# Substitutions in an antibody Fv against a Saprospiraceae translation initiation factor

Target, a translation initiation factor from Saprospiraceae: MAKKLNNLSDLSMAYSTHSHEPEVQDMMKNSNYSNQVVRVQLDSKLRGGKAVTKVLGLNLMEKELESLAKEFKQKCGVGGSSKEGIIIIQGDHVEKIIALLIAKGFKNTKRTGG

Starting Fv: VH: QVQLQESGPGLVKPSETLSLTCTVSGFSISWTNWHWVRQAPGKGLEWLGVIIAGGTTNYNTPFTSRLTISVDTSKNQFSLKLSSVTAADTAVYYCARGHSNRPKHWGQGTLVTVSS VL: EIVLTQSPDFQSVTPKEKVTITCRASQSISKYLHWYQQKPDQSPKLLIKHAKELQSGIPSRFSGSGSGTDFTLTINSLEAEDAATYYCQQSFNSPPTFGQGTKLEIK

A model of the two together, with the target as the first chain:
């Protein structure tokens, strides 16, 4: 029988094909996050000319994506959404969102112009 | 109303490259993740890969040496290239959008036959 | 890679019957199991995500249950239009994988 995924005593499971399930994945967050190529860009041509900050390249479970988007909205004090792997935040918050992502373990996060 | 439409040759010779394009209307290609999934006649669904918003690709293991998925933002299209095809690659090919691990909205599909 | 095994492979059913399809995962996938319907000559359509969440526009006779390794799709009072092949799909790990399918036909 495979080891129980909800028991965090055996981190050797970290090299398995497990997705980012909350209980086991909380212990493995930083290694999985650091491998993701995350890009943050300002997009001033969408949504009737209003600028938005887009976060691209996240490979997260849908619940994690929604939670991250909620945190970004709260910390930037603005509206936003998450949809199908993208987080969109109203206004220009590129540098702040990069800092938040790096602090959460997304070490391969860069600003992109386009 | 988002629409996805697969296009490309319906017949490909063995050993050549299968090339398909998915044209997206009603939605910007840069805003989500784009999948290719195929279904051999009478068989089940087989996930081929995804291109994640931002350009990262993730391919199913059997296809890593033969598969390329790419995006053309100027045409709002993404494409599939599968090299060195055999009769086993005969299938209906679907493009789809959704979360990087869960396709949600699918195109109509296009049959590609690999035959001499 | 996570294998999903559906049961049965095929079922011939009478309208108005309750139909149950199961999907068993080779390891725990929590709630990250989804159900698709593929009618003849059509592309797959997402019915249920996260084991139990019915998608917009899907009739309430469809429901899902389960978590971990054992999941069930239920059709209460089958309609003739429900004749289709049903697939489960997991999004717990990459690569995402599908079950082999369950074909429902109307008697």
């Amino acid at each position: 029988m495979a080891k129980k995924l909800n028991n965090l005593s055996d981190l050797s499971m970290a090299y398995s094909t497990h997705s980012h399930e909350p209980e086991v994945q909380d212990m493995m967050k930083n290694s999985n996050y650091s491998n993701q190529v995350v890009r943050v860009q300002l997009d001033s041509k969408l949504r009737g000319g209003k600028a938005v900050t887009k976060v691209l390249g996240l490979n997260l479970m849908e619940k994690e994506l929604e939670s991250l988007a909620k945190e970004f909205k709260q910390k930037c004090g603005v509206g936003g959404s998450s949809k199908e792997g993208i987080i969109i935040i109203q206004g220009d918050h590129v540098e702040k969102i990069i800092a938040l992502l790096i602090a959460k373990g997304f070490k391969n996060t860069k600003r992109t112009g386009g | 109303q988002v629409q996805l439409q697969e296009s490309g040759p319906g017949l490909v010779k063995p050993s050549e490259t299968l090339s398909l394009t998915c044209t997206v209307s009603g939605f910007s290609i840069s805003w989500t993740n784009w999948h290719w999934v195929r279904q051999a006649p009478g068989k089940g669904l087989e996930w081929l890969g995804v291109i994640i918003a931002g350009g990262t690709t993730n391919y199913n293991t059997p296809f890593t040496s033969r598969l390329t998925i790419s995006v053309d933002t100027s045409k709002n299209q993404f494409s599939l290239k599968l090299s060195s095809v055999t009769a086993a690659d005969t299938a209906v090919y679907y493009c789809a959008r959704g979360h990087s691990n869960r396709p949600k909205h699918w195109g109509q599909g296009t049959l590609v036959t690999v035959s001499s | 890679e996570i294998v999903l095994t559906q049961s049965p492979d095929f079922q011939s059913v009478t309208p108005k019957e309750k139909v149950t399809i199961t999907c068993r995962a080779s390891q725990s996938i929590s709630k990250y199991l989804h159900w698709y319907q593929q009618k003849p000559d059509q592309s797959p359509k997402l019915l249920i995500k996260h084991a139990k969440e019915l998608q917009s526009g899907i009739p309430s006779r469809f429901s899902g249950s389960g978590s971990g390794t054992d999941f069930t799709l239920t059709i209460n009072s089958l309609e003739a239009e429900d004749a289709a092949t049903y697939y489960c799909q997991q999004s717990f790990n990459s690569p995402p994988t599908f079950g082999q399918g369950t074909k429902l036909e109307i008697k």

The site on the target spans a loop from Gly57 to Met61, the helix that follows, a loop carrying Glu84, and neighbouring strands. At the start, target Glu84 forms a salt bridge with heavy-chain Arg97, and target Glu62 with heavy-chain Arg102. Heavy-chain Ile52 lies against target Gly57 and Asn59.

Numbering runs sequentially along each chain. All structures and binding outcomes here are computed, and none is measured.

## Heavy-chain S30Y

S30Y likely leaves binding neither tighter nor looser than in the starting design, which remains the running best. In CDR-H1, serine grazes target Leu56, while tyrosine grazes target Arg39. The pose shifts and heavy-chain His99 and Ser100 lose their hydrogen bonds to the target, at no evident cost.

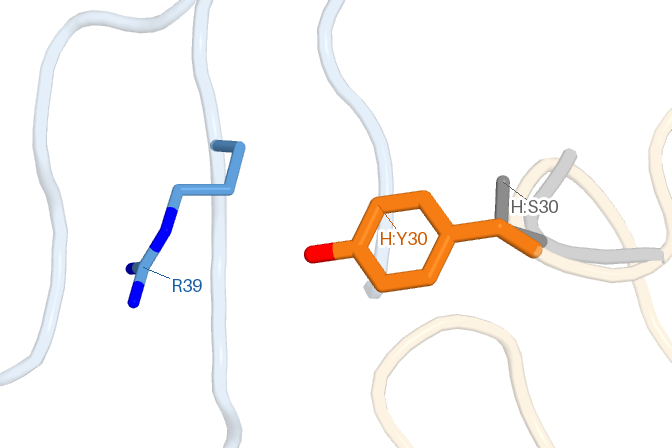
Heavy-chain S30Y near target Arg39, with the old side chain gray, the new one orange and the target blue. These views use one predicted model apiece and draw its polar contacts as dashes; the text follows the consensus of the predictions, so the two can differ.

## Heavy-chain S100V and light-chain N93L

Given S100V and N93L, the variant is expected to equal the running best. Valine in CDR-H3 gives up serine's hydrogen bond to target Asn59 and only brushes the loop, suggesting that this bond is dispensable. Light-chain position 93, in CDR-L3, makes no lasting contact either way.

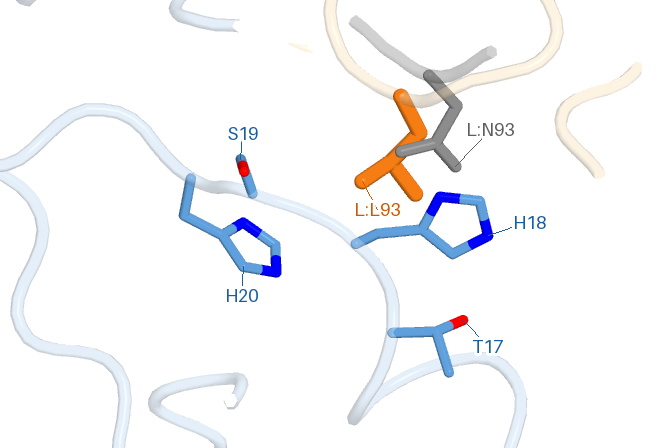
Light-chain N93L with target Thr17, His18, Ser19 and His20.

## Light-chain I29K

If I29K is tested, it should come out level with the running best. Neither side chain at this CDR-L1 position engages the target. The pose shifts, and heavy-chain His99 moves its hydrogen bond from the backbone of target Leu60 to that of Glu84.

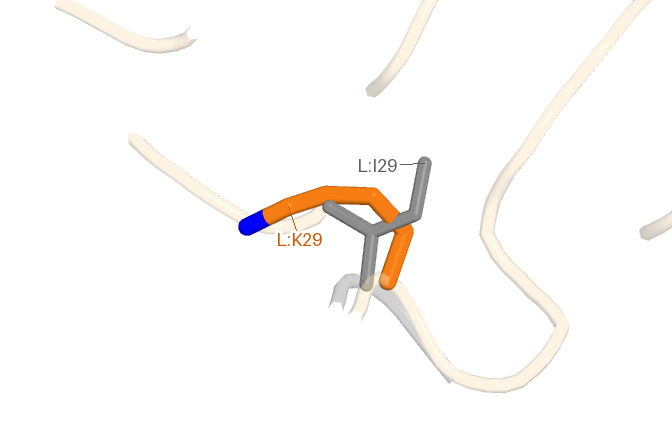
Light-chain I29K, with no target residue close enough to draw.

## Heavy-chain G98I

G98I is predicted to make the Fv a looser binder than the running best. The CDR-H3 glycine sits just within reach of target Glu84, and with isoleucine no reliable pose emerges. A branched side chain may crowd this spot or distort the loop.

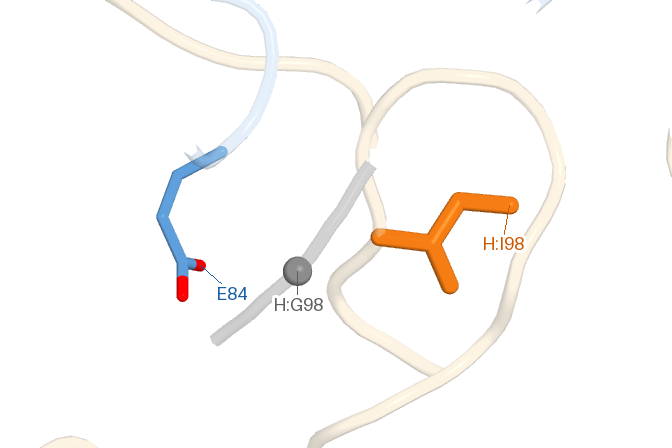
Heavy-chain G98I beside target Glu84.

## Heavy-chain F27I

With F27I, the variant is expected to match the running best. This CDR-H1 position has no steady contact with the target before or after, so the aromatic ring appears unnecessary for the interface.

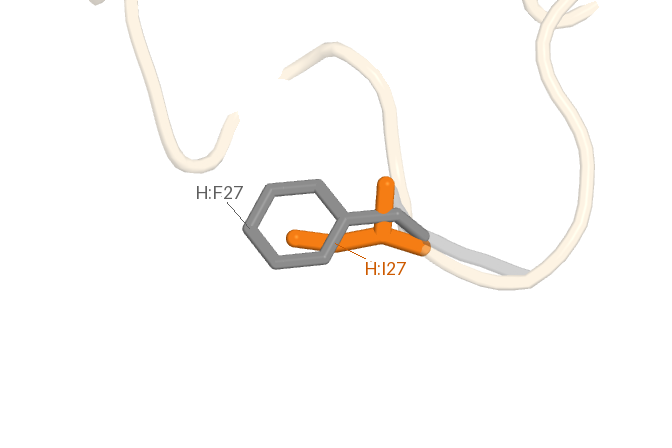
Heavy-chain F27I, with no target residue in range.

## Heavy-chain A53V and H105N

If A53V and H105N are tested together, they should come out behind the running best. The CDR-H2 alanine nestles against target Leu56 and Ile86, and its backbone hydrogen-bonds to that of target Gly57. The CDR-H3 histidine only skims target Glu84. The variant cannot be placed with confidence. Valine may be too bulky for so close an approach, but either substitution could be responsible.

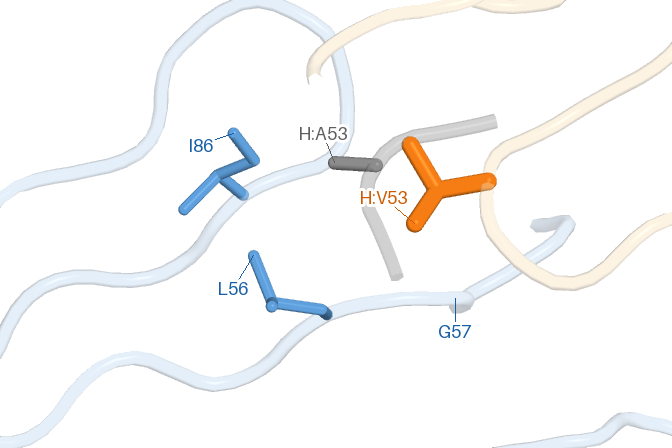
Heavy-chain A53V with target Leu56, Gly57 and Ile86.

## Heavy-chain R97Y and G98N

R97Y with G98N is predicted to loosen binding relative to the running best. In CDR-H3, the arginine pairs with target Glu84 and the glycine lies alongside; the variant has no dependable pose. Losing the positive charge and replacing the glycine are both plausible causes, and this variant does not separate them.

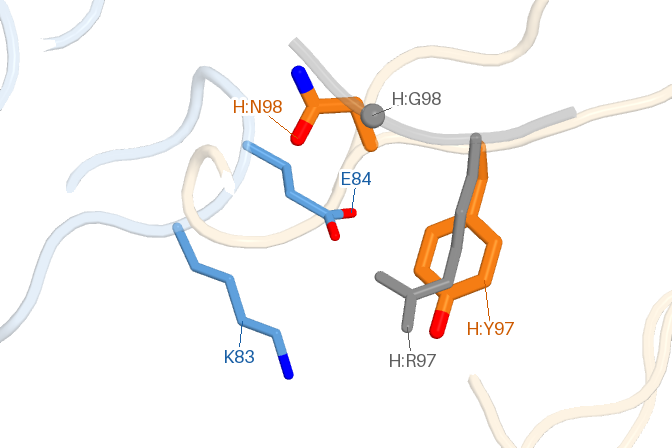
Heavy-chain R97Y and G98N with target Lys83 and Glu84.

## Light-chain S30H

Given S30H, binding is expected to equal that of the running best. Neither serine nor the mostly uncharged histidine holds a target contact from this CDR-L1 position.

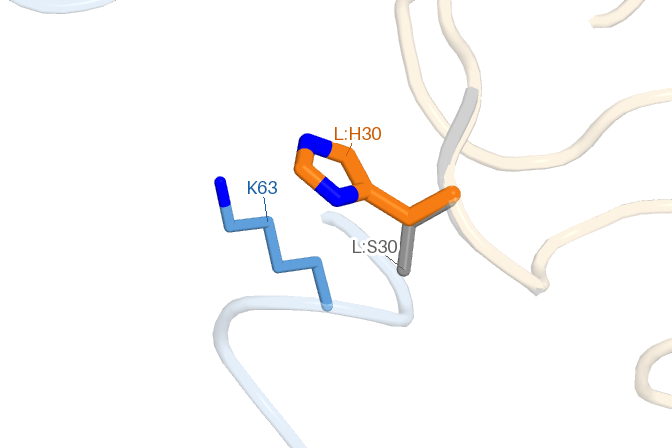
Light-chain S30H near target Lys63.

## Heavy-chain F27H

If tested, F27H should finish level with the running best. Histidine, like phenylalanine, stays clear of the target. Elsewhere, heavy-chain Ile52 loses its contact with target Gly57, and heavy-chain Ser100 its hydrogen bond to target Asn59, without apparent penalty.

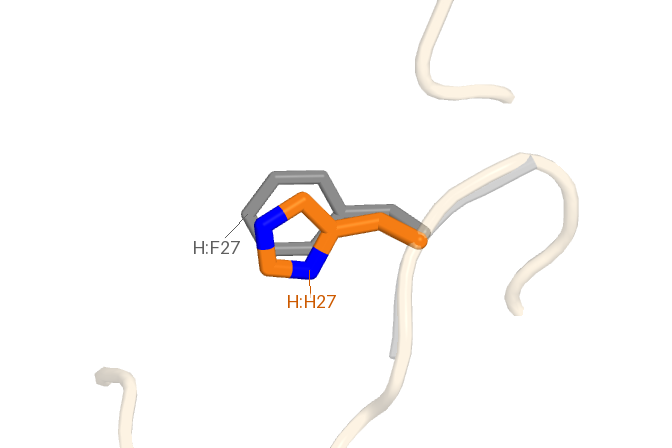
Heavy-chain F27H, with no target residue near enough to show.

## Heavy-chain W31E and light-chain S30D

W31E with S30D is predicted to make a tighter binder than the running best. The CDR-H1 tryptophan only grazes target Lys54 and Ile86, whereas glutamate forms a salt bridge with that lysine. In CDR-L1, aspartate pairs with target Lys63, where serine had no partner. The pose shifts, and heavy-chain Asn58 replaces heavy-chain Ser100 in hydrogen-bonding to target Asn59.

Matching the target's lysines with acidic side chains probably explains the gain, though neither substitution can be credited alone. Both are carried forward in the new running best.

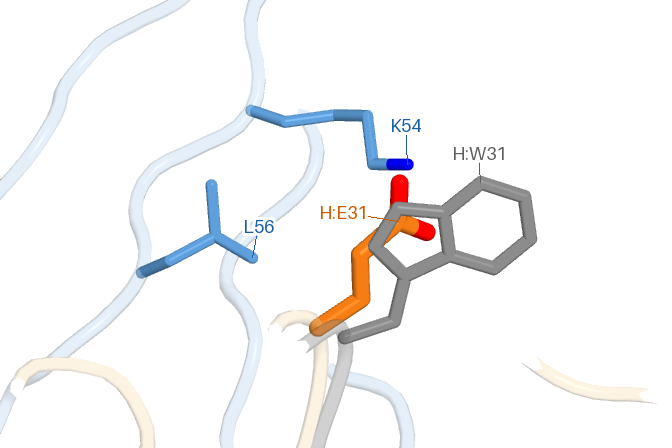
Heavy-chain W31E with target Lys54 and Leu56.

## Heavy-chain R97K

Given R97K, the variant is expected to surpass the running best. Lysine keeps the salt bridge to target Glu84 without arginine's packing against it, and light-chain Ser94 loses contact with target Met61. The slimmer cation may fit more easily, but the contacts do not explain the gain. R97K is carried forward.

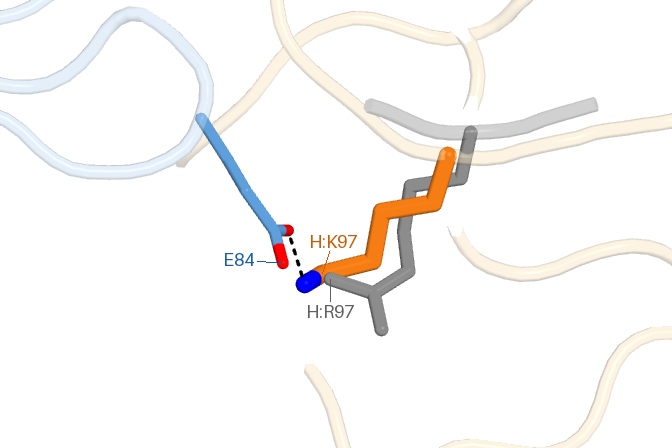
Heavy-chain R97K beside target Glu84.

## Heavy-chain G54D

If G54D is tested, it should come out far behind the running best. The CDR-H2 glycine lightly touches target Val37, and the aspartate variant finds no convincing pose. A charge beside a nonpolar residue may be costly, or the loop may need glycine's backbone freedom.

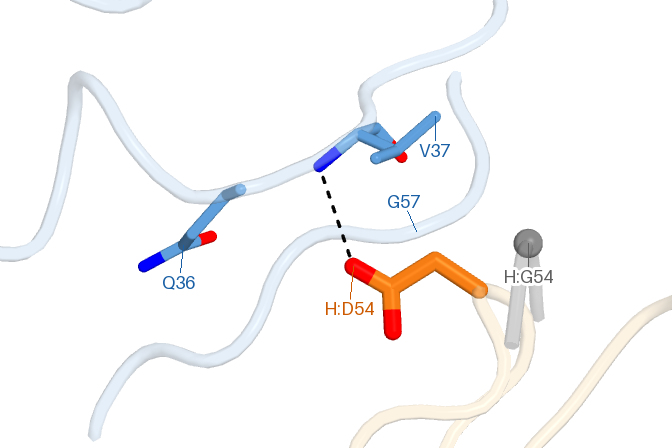
Heavy-chain G54D with target Gln36, Val37 and Gly57.

## Heavy-chain N33I

N33I leaves predicted binding neither tighter nor looser, and is not kept. The CDR-H1 asparagine hydrogen-bonds to the backbone of target Glu84, while isoleucine rests against target Glu84 and Gly85. Hydrogen bonds to target Asn59 and Leu60 change partners, and heavy-chain Lys104 approaches the like-charged target Lys83. Gains and losses seem to cancel.

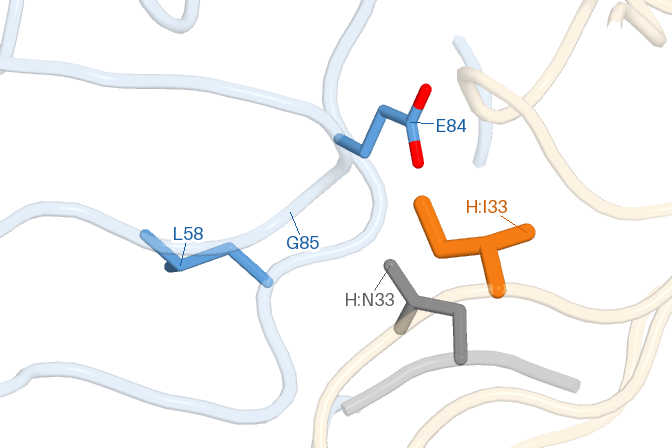
Heavy-chain N33I with target Leu58, Glu84 and Gly85.

## Heavy-chain K97V and R102K

Given K97V and R102K, the variant is expected to fall short of the running best. Valine loses the salt bridge to target Glu84, while the new lysine preserves the one to target Glu62. That points to K97V as the likelier cause, although it is not tried alone.

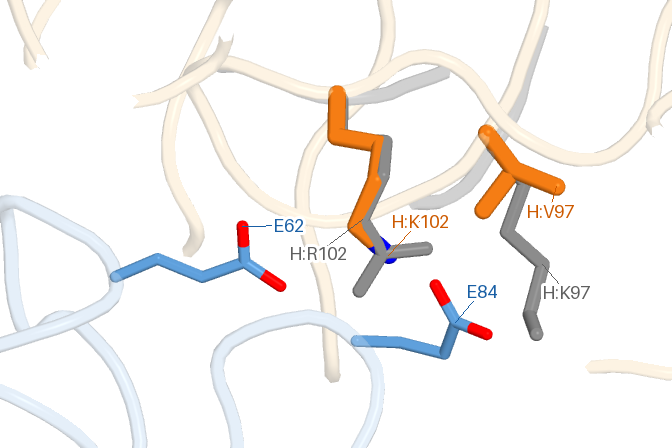
Heavy-chain K97V and R102K with target Glu62 and Glu84.

## Heavy-chain T56Q and light-chain Y32L

If tested, T56Q with Y32L should land far behind the running best. In CDR-H2, glutamine packs against target Val37 and hydrogen-bonds to its backbone, where threonine made only glancing contact. In CDR-L1, tyrosine lies along target Glu62 and Lys63 and hydrogen-bonds to target Glu66; leucine trades all this for contact with target Met61.

The pose shifts, bringing heavy-chain Glu31 near the like-charged target Asp43 and costing contacts with target Asn59. Losing tyrosine's hold on the helix is a plausible cause, but the substitutions are not separated.

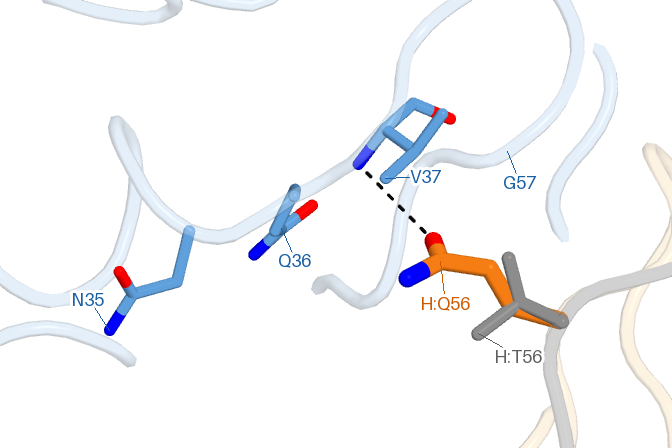
Heavy-chain T56Q with target Asn35, Gln36, Val37 and Gly57.

## Heavy-chain T32Y

T32Y is predicted to make the Fv a tighter binder than the running best. The CDR-H1 threonine hydrogen-bonds to the backbone of target Glu84, whereas tyrosine lies against target Ile86. Neighbouring heavy-chain Glu31 also gains a hydrogen bond to target Gln41. Covering a nonpolar side chain with a ring probably helps outweigh the lost bond. T32Y is carried forward.

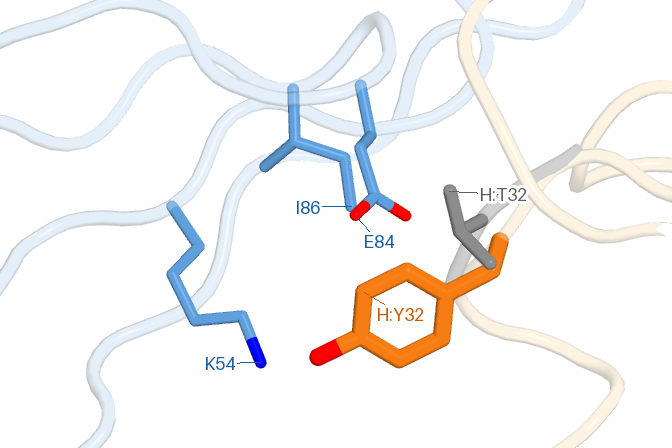
Heavy-chain T32Y with target Lys54, Glu84 and Ile86.

## The final design

The best design overall carries heavy-chain W31E, T32Y and R97K with light-chain S30D, and is predicted to bind far better than the start, with a confidently modelled interface.

Final Fv: VH: QVQLQESGPGLVKPSETLSLTCTVSGFSISEYNWHWVRQAPGKGLEWLGVIIAGGTTNYNTPFTSRLTISVDTSKNQFSLKLSSVTAADTAVYYCAKGHSNRPKHWGQGTLVTVSS VL: EIVLTQSPDFQSVTPKEKVTITCRASQSIDKYLHWYQQKPDQSPKLLIKHAKELQSGIPSRFSGSGSGTDFTLTINSLEAEDAATYYCQQSFNSPPTFGQGTKLEIK

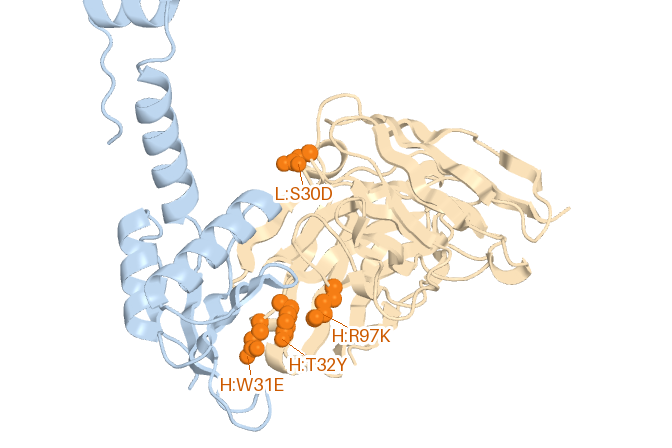
The final complex, with the target pale blue, the binder pale orange and side chains that differ from the start as orange spheres.

## What this target wants from a binder

The predictions favor matched charges across the site. Acidic heavy-chain Glu31 and light-chain Asp30 meet target Lys54 and Lys63. Basic heavy-chain Lys97, heavy-chain Arg102 and light-chain Lys31 meet target Glu84, Glu62 and Glu66, respectively, with lysine preferred to arginine at heavy-chain 97.

They also favor tyrosine at heavy-chain 32, against target Ile86, and probably at light-chain 32, along the helix. Heavy-chain Ile52, Asn58, His99 and Asn101 hold the target's Gly57 to Met61 loop through packing and hydrogen bonds. Heavy-chain positions 27, 30, 33 and 100 and light-chain positions 29 and 93 tolerate the substitutions tried, without benefit.

The predictions argue against bulk at heavy-chain Gly98 and especially against aspartate at heavy-chain Gly54. On the weaker evidence of paired substitutions, they also discourage enlarging heavy-chain Ala53, removing the positive charge at heavy-chain 97, or giving up light-chain Tyr32.